A tyrosine, set just after a proline in a loop, was the most distinctive residue of the site addressed on the G/U mismatch-specific DNA glycosylase, a bacterial DNA repair enzyme. Phenylalanines and several acidic residues lay nearby. The binder was a helical minibinder of 80 residues that faced this surface with its first and third helices. All structures and outcomes described here were computational predictions, and none was measured.

The target sequence was: MLTDIIANHIEVIFCGINPGLKSSNDGFHFSGRSNRFWKVLHQSGFTPYEIEAVNDISLLDFGYGLTTAVERATSRADELSKEEFEEALKSFTSKIIKYQPKYVAFLGKAAYKAFSKKKEILWGEQPENFCGAKVWVLPNTSGLNRGFTLDSLVTYYKEFYHTVNES

The starting binder sequence was: MSEREKEARKLALTIEFWRRKAAKLEARARRAGSKRKLAQLEEIRERLNEAERQLSRRHLTRAARILRRVKELVGEVKAQ

This is the structural model for those sequences.
């Protein structure tokens, strides 16, 4: 099981859907070879270098954190049930209330769609806060997400970076 | 490249990262006329200069400690 990377009053917490099996086994976030998260964060400007997954805790050095919506590790996120997301909402809500990040960035639409119960979710900034945090929804960085190239991911994450950095 | 050399390079990039963020905050503080924020940013600049000196002397642990303090100070400026 992965340990959250979180501290009080961090600027951004990135929220994946759930751990992959490799990340859960290794104990490091986004450690799968095909996952583009660390490269995307660097290329979009969030971090000054591409963080290696084994050093994922260093994300806190830049004011950012990492968590998952659902704690159960799976090989694919579509193995998660609606009920698992519903149960996860209470735990996730408690984290946001406790740590009070300025922004929550959901990676993919699935978790936020389940948590908000909205029928449709658009990419980018959301109209409603979540427990006081501003909400963004960004594309999932998994290499399995064939709807997004690396360049298109960087475009979405860079827009978020500019918003965070201007505030 | 050795592990120690890789760490030194990451610290150098991190110093540059915080200098860029501090510069943006300084420009905003000048437009707002905030003397308090400008004084805080001067302290941040001095600490970044010290981190760079520690890095040049290969005091990597000390440079890293200074940069963690810079992060905290930048957070204080942004919280106002």
């Amino acid at each position: 099981m992965l340990t959250d990377i979180i501290a009080n009053h961090i600027e951004v917490i990135f929220c994946g859907i759930n751990p992959g099996l490799k990340s859960s086994n290794d104990g490091f976030h986004f450690s799968g070879r095909s996952n583009r998260f660390w490269k995307v964060l660097h290329q979009s400007g969030f971090t000054p270098y591409e963080i290696e997954a084994v050093n994922d805790i260093s994300l806190l050095d830049f004011g950012y954190g990492l968590t998952t919506a659902v704690e159960r590790a799976t090989s694919r996120a579509d193995e998660l049930s609606k009920e698992e997301f519903e149960e996860a909402l209470k735990s996730f809500t408690s984290k946001i209330i406790k740590y009070q990040p300025k922004y929550v960035a959901f990676l993919g639409k699935a978790a936020y769609k389940a948590f908000s119960k909205k029928k449709e979710i658009l990419w980018g900034e959301q109209p409603e806060n979540f427990c006081g945090a501003k909400v963004w929804v960004l594309p999932n960085t998994s290499g399995l997400n064939r709807g997004f190239t690396l360049d298109s991911l960087v475009t979405y994450y860079k827009e978020f970076y500019h918003t965070v950095n201007e505030s | 490249m050795s592990e120690r050399e890789k760490e030194a390079r990451k610290l150098a990039l991190t110093i540059e990262f915080w200098r860029r963020k501090a510069a943006k905050l300084e420009a905003r503080a000048r437009r707002a006329g905030s003397k308090r924020k400008l004084a805080q940013l001067e302290e941040i600049r001095e600490r970044l200069n010290e981190a760079e000196r520690q890095l040049s002397r290969r005091h990597l642990t000390r440079a890293a400690r200074i940069l963690r303090r810079v992060k905290e100070l930048v957070g204080e400026v942004k919280a106002q």

In the starting model, the binder's first helix laid Lys10 against target Tyr49, and Phe17 against target Phe46, Thr47, Pro48 and Phe62. Further along, binder Lys21 hydrogen-bonded to target Asn165, and Arg28 to the backbone of target Glu166. From the third helix, Lys71 reached target Leu60 and Asp61, while Lys78 formed a salt bridge with target Glu11. This design served as the current lead until a variant surpassed it. Every change named below was made in the binder.

The first variant combined threonine 14 to serine with arginine 20 to glycine, and was predicted to be deleterious. Position 14 only grazed target Pro48, Tyr49 and Phe62 with either side chain, and position 20 had no lasting contact, so the contacts offered no explanation. Glycine may have destabilized the first helix, although its effect was not isolated.

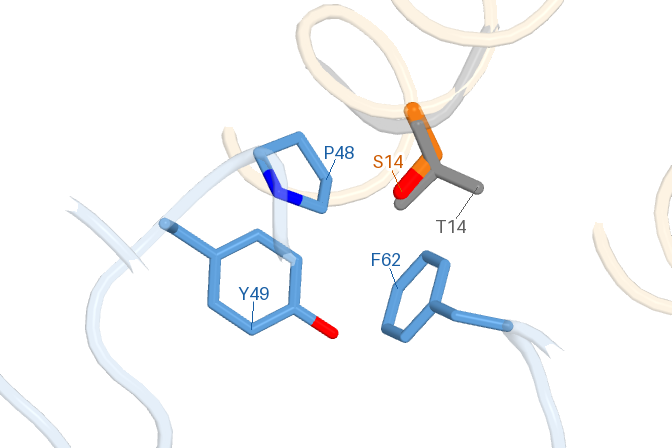
Threonine 14 to serine beside target Pro48, Tyr49 and Phe62, with the old side chain in gray, the new one in orange and target residues in blue. Only one of the repeated predictions is pictured each time, with dashes for its possible hydrogen bonds; the discussion ignores those that don't recur across predictions.

Changing lysine 10 to valine together with lysine 78 to arginine was also predicted to be deleterious. Val10 still rested on target Tyr49, and Arg78 kept the salt bridge to target Glu11 while adding a hydrogen bond to Asn165. Binder Lys21 gained a bond to target Tyr64, but binder Phe17 lost its contact with target Phe46. The added polar bonds may not have made up for looser aromatic packing.

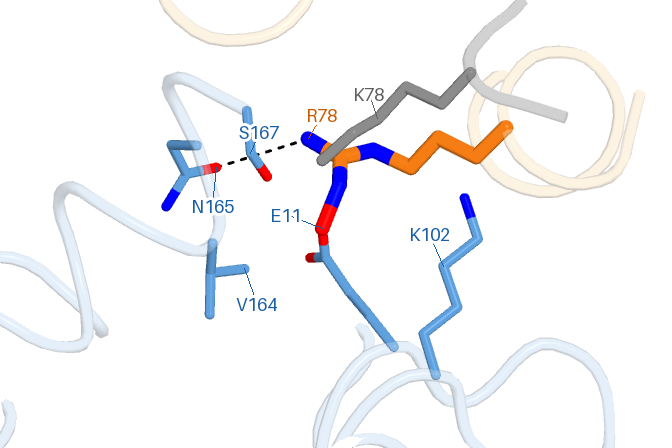
Lysine 78 to arginine, with target Glu11, Lys102, Val164, Asn165 and Ser167.

Tryptophan 18 to phenylalanine, made alone, was predicted to be deleterious. The tryptophan on the first helix had brushed target Asp61 and Phe62, whereas the smaller ring reached only Asp61. A new bond from binder Arg28 to the backbone of target Ser167 did not compensate. The larger ring may have helped to cover the edge of the interface or to support the binder's own fold.

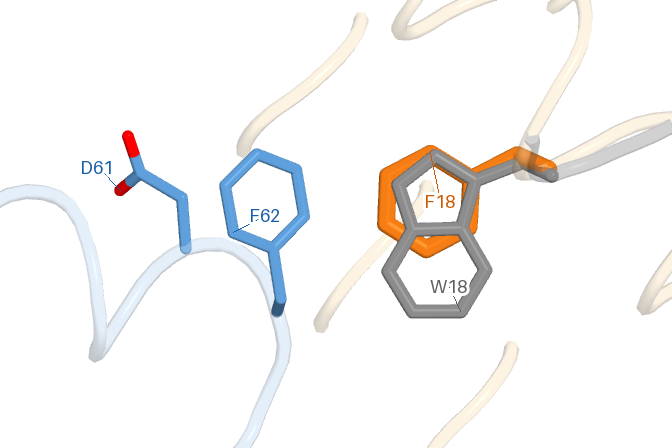
Tryptophan 18 to phenylalanine, near target Asp61 and Phe62.

For phenylalanine 17 to alanine with lysine 71 to arginine, the predicted effect was strongly deleterious. The binder could no longer be placed reliably on the target, so new contacts could not be read. Alanine removed the ring that had lain against target Phe46, Thr47, Pro48 and Phe62. This seemed a likelier cause than the conservative exchange at position 71, though the two were not separated.

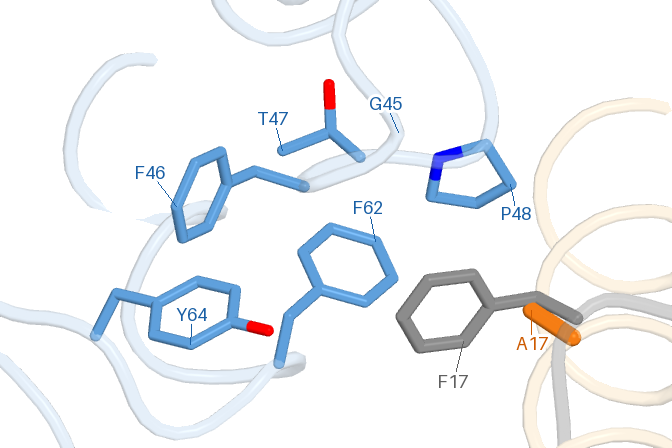
Phenylalanine 17 to alanine, with target Gly45, Phe46, Thr47, Pro48, Phe62 and Tyr64.

A variant carrying lysine 10 to alanine and lysine 78 to methionine was predicted to be deleterious. Ala10 remained against target Tyr49. Met78 touched target Glu11 but had no charge to pair with it, and binder Lys21 took up a salt bridge to that glutamate. As in the valine variant, binder Phe17 lost target Phe46, hinting that a short side chain at position 10 might seat the helix less well. In both cases, however, position 78 had changed too.

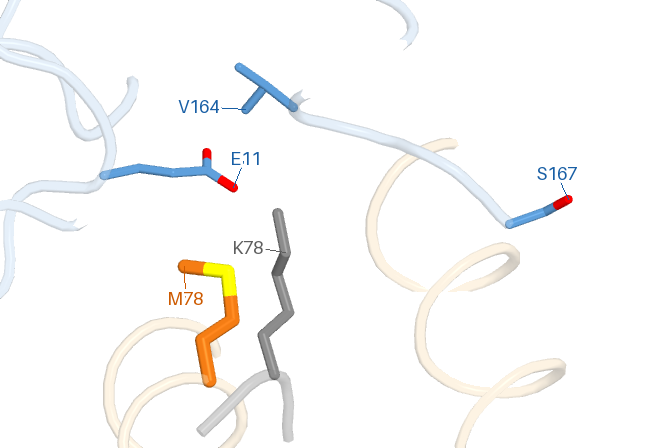
Lysine 78 to methionine, with target Glu11, Val164 and Ser167.

Lysine 24 to tyrosine was predicted to be neutral. The lysine, on the first helix, had only skimmed target Asn165, while the tyrosine lay against Glu166. A ring could evidently be accommodated here, but the new contact brought no clear gain, and the starting design remained the current lead.

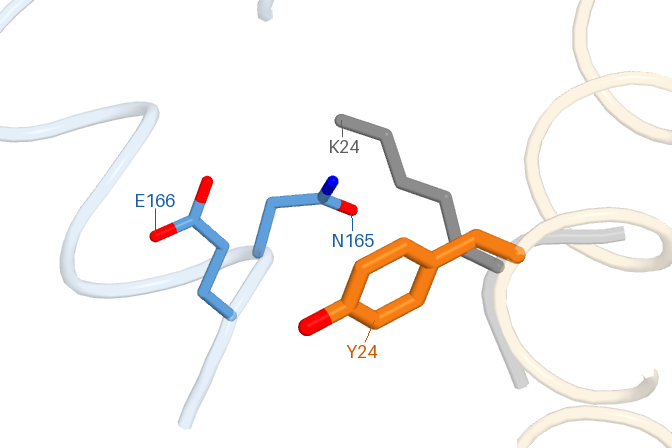
Lysine 24 to tyrosine, beside target Asn165 and Glu166.

Pairing phenylalanine 17 to tryptophan with lysine 24 to phenylalanine was predicted to be beneficial. Trp17 kept the packing against target Phe46, Pro48 and Phe62, gave up Thr47, and hydrogen-bonded to the backbone of Gly45. Unlike phenylalanine, tryptophan has a ring NH that can satisfy a backbone carbonyl beside a hydrophobic patch. Phe24 settled against target Glu166, and binder Arg28 added a bond to the backbone of target Ser167. Since tyrosine had made a similar contact from position 24 without benefit, Trp17 was plausibly the main contributor, although it was not tested alone. Both changes were carried forward.

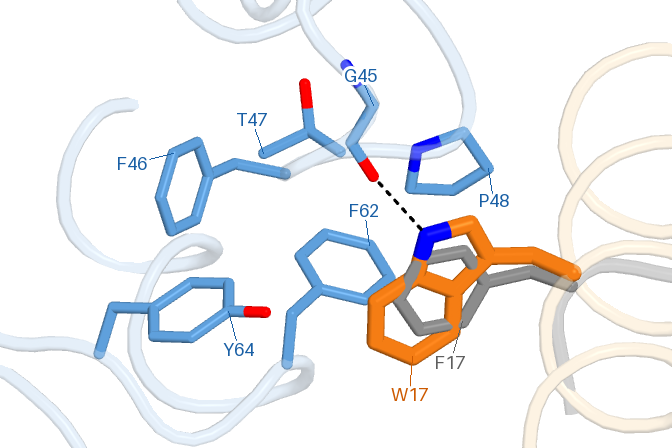
Phenylalanine 17 to tryptophan, with target Gly45, Phe46, Thr47, Pro48, Phe62 and Tyr64.

On this new background, lysine 10 to histidine with threonine 14 to serine was predicted to be beneficial, and the variant became the current lead. His10 lay against target Tyr49 as the lysine had, while Ser14 remained at the fringe of the same loop. Elsewhere, binder Lys6 formed a salt bridge with target Glu52. That bridge, or a better fit of the histidine ring against the tyrosine, could have accounted for the gain, but neither change could be credited alone. Ser14 had now appeared in variants with opposite outcomes, which showed how little a paired change reveals about either member.

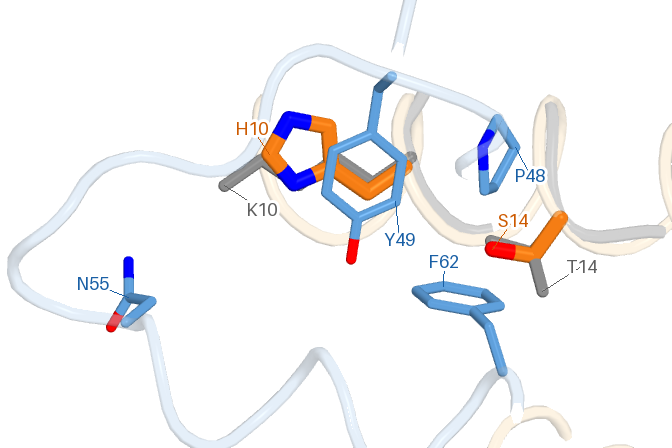
Threonine 14 to serine and lysine 10 to histidine, with target Pro48, Tyr49, Asn55 and Phe62.

Serine 14 to lysine, made with lysine 78 to proline, was predicted to be neutral. Lys14 reached target Tyr49, and binder Trp17 gained contacts with target Thr47 and Tyr64 and a bond to the backbone of Phe46. Against this, Pro78 abandoned the salt bridge to target Glu11, and binder Arg28 and Lys71 lost their bonds to the backbones of target Glu166 and Leu60, respectively. Gains and losses may have cancelled, and neither change was kept.

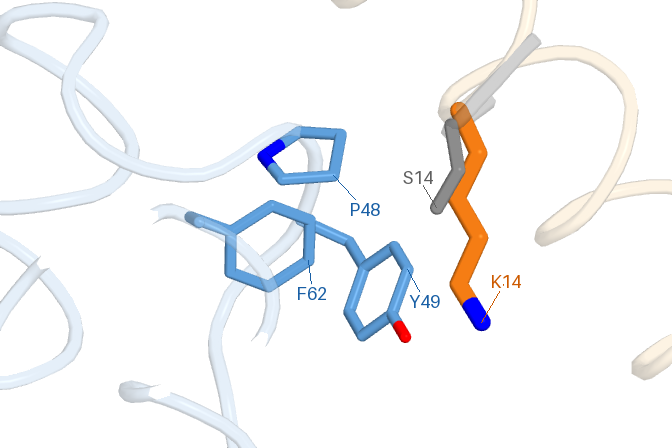
Serine 14 to lysine, beside target Pro48, Tyr49 and Phe62.

The single change of histidine 10 to aspartate was predicted to be strongly deleterious. Asp10 still touched target Tyr49, and binder Phe24 even gained a contact with target Asn165, so the contacts did not explain the loss. A short, negatively charged side chain was probably a poor partner for the tyrosine ring, and it may have been repelled by a target surface that included Glu52.

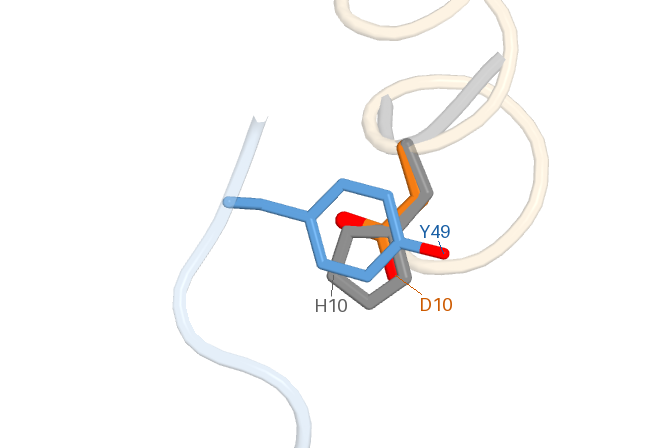
Histidine 10 to aspartate, beside target Tyr49.

When tryptophan 17 to tyrosine was combined with lysine 21 to alanine, the result was predicted to be strongly deleterious, and no dependable binding arrangement emerged. Tyrosine lacked the indole NH suited to the backbone of target Gly45, and alanine could not hydrogen-bond to target Asn165. Because phenylalanine had served at position 17 in the starting design, a smaller ring alone seemed an insufficient explanation. The tyrosine hydroxyl or the loss of Lys21 may have contributed.

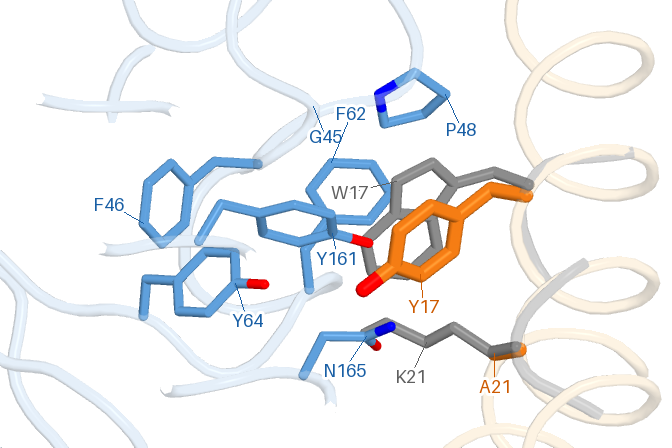
Tryptophan 17 to tyrosine and lysine 21 to alanine, laid onto the earlier design's pose, with target Gly45, Phe46, Pro48, Phe62, Tyr64, Tyr161 and Asn165.

Tryptophan 17 to valine with lysine 21 to glutamate was likewise predicted to be strongly deleterious, again leaving the binder's position uncertain. Valine was presumably too small to span target Phe46, Pro48 and Phe62. Glutamate, meanwhile, reversed the charge of a residue within reach of target Glu11. Either change could have been responsible.

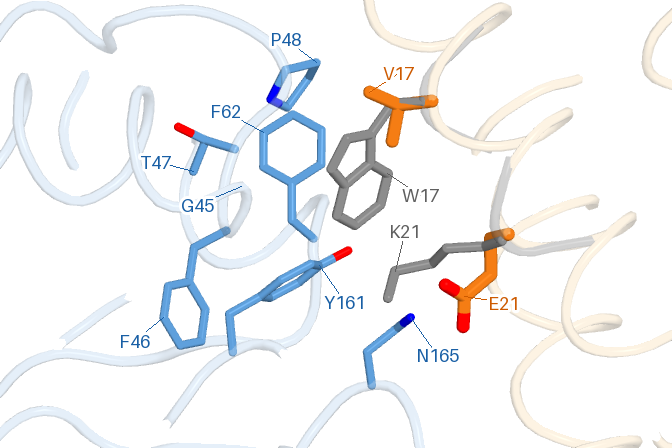
Tryptophan 17 to valine and lysine 21 to glutamate, laid onto the earlier design's pose, with target Gly45, Phe46, Thr47, Pro48, Phe62, Tyr161 and Asn165.

Leucine 13 to isoleucine was predicted to be strongly deleterious. Leucine had covered target Pro48 and Tyr49 from the first helix, but its isomer held only Pro48, and binder Trp17 lost target Phe46. A new bond from binder Lys78 to the backbone of target Val164 did not offset this. Isoleucine branches closer to the backbone, which probably disturbed the close fit of helix against loop. Shape thus appeared to matter here even at constant size and similar hydrophobicity.

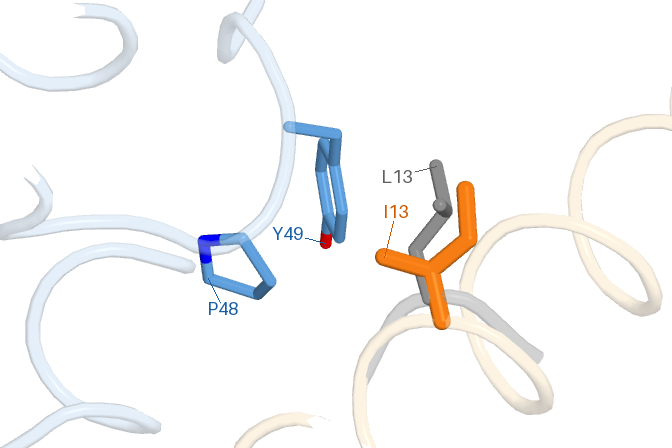
Leucine 13 to isoleucine, beside target Pro48 and Tyr49.

For histidine 59 to arginine, the predicted effect was neutral. This position lay in a binder loop, and neither side chain engaged the target consistently, in keeping with the outcome. The current lead retained its histidine.

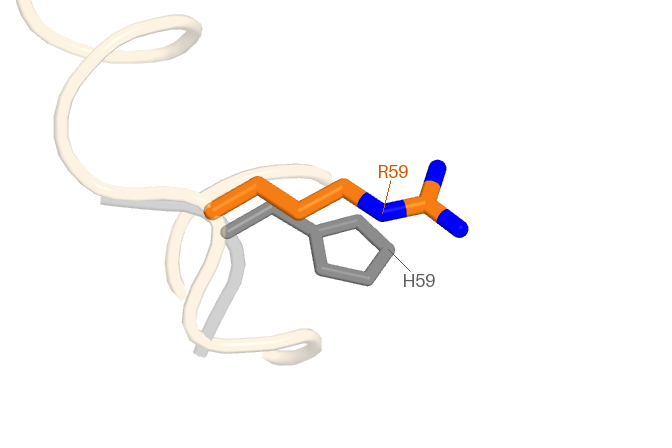
Histidine 59 to arginine, with no target residue close enough to be drawn.

Lysine 71 to leucine was predicted to be beneficial and was carried forward. On the third helix, the leucine gave up the hydrogen bond to the backbone of target Leu60 but stayed against Asp61. The contacts alone did not account for the gain. An exposed hydrogen bond competes with water and may have been worth little, whereas leucine favors helices and has less flexibility to lose on binding.

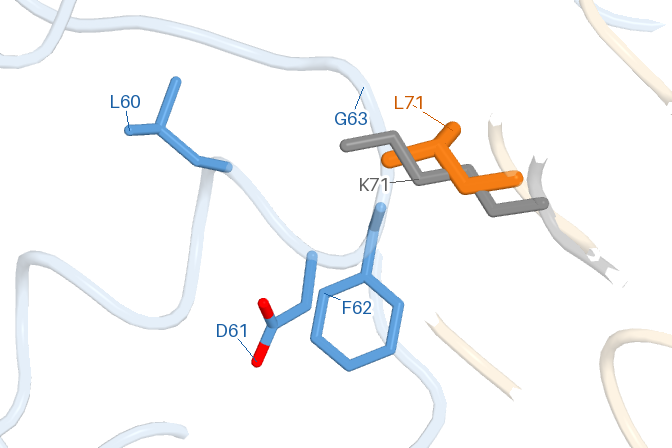
Lysine 71 to leucine, with target Leu60, Asp61, Phe62 and Gly63.

This variant was the best design overall. It differed from the start by His10, Ser14, Trp17, Phe24 and Leu71, and was predicted to bind far better, through a confidently modelled interface.

Its sequence was: MSEREKEARHLALSIEWWRRKAAFLEARARRAGSKRKLAQLEEIRERLNEAERQLSRRHLTRAARILRRVLELVGEVKAQ

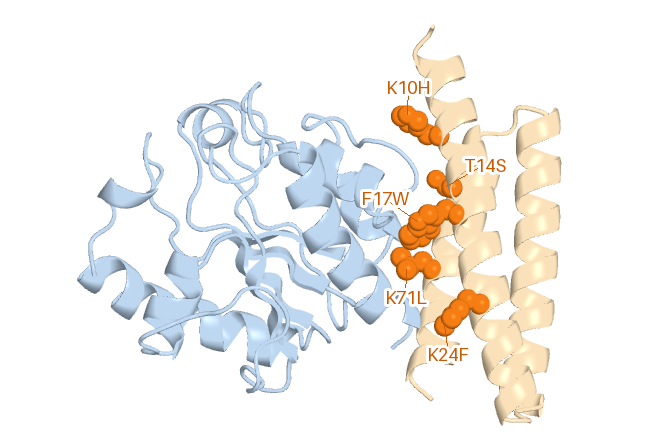
The whole final complex, with the target in pale blue, the binder in pale orange and the side chains that differ from the start as orange spheres.

Taken together, the predictions favored a binder whose first helix fitted closely against the target loop from Gly45 to Tyr49. They favored a large aromatic residue at binder position 17, ideally tryptophan, to cover target Phe46, Pro48 and Phe62 and bond to the Gly45 backbone. Beside it, they favored leucine at 13 against target Pro48, histidine at 10 against target Tyr49, and retention of tryptophan at 18. Around this core, the best design placed Lys6, Lys21, Arg28 and Lys78 toward target Glu52, Asn165, the Glu166 and Ser167 backbone, and Glu11, respectively, though none of these was tested alone. Leucine was preferred to lysine at 71, next to target Asp61, and a ring was accommodated at 24. The clearest things to avoid were aspartate at 10 and isoleucine at 13, followed by paired changes that shrank residue 17, with or without loss of Lys21. Extra hydrogen bonds at the rim did not rescue the predicted binding of variants whose central packing had loosened.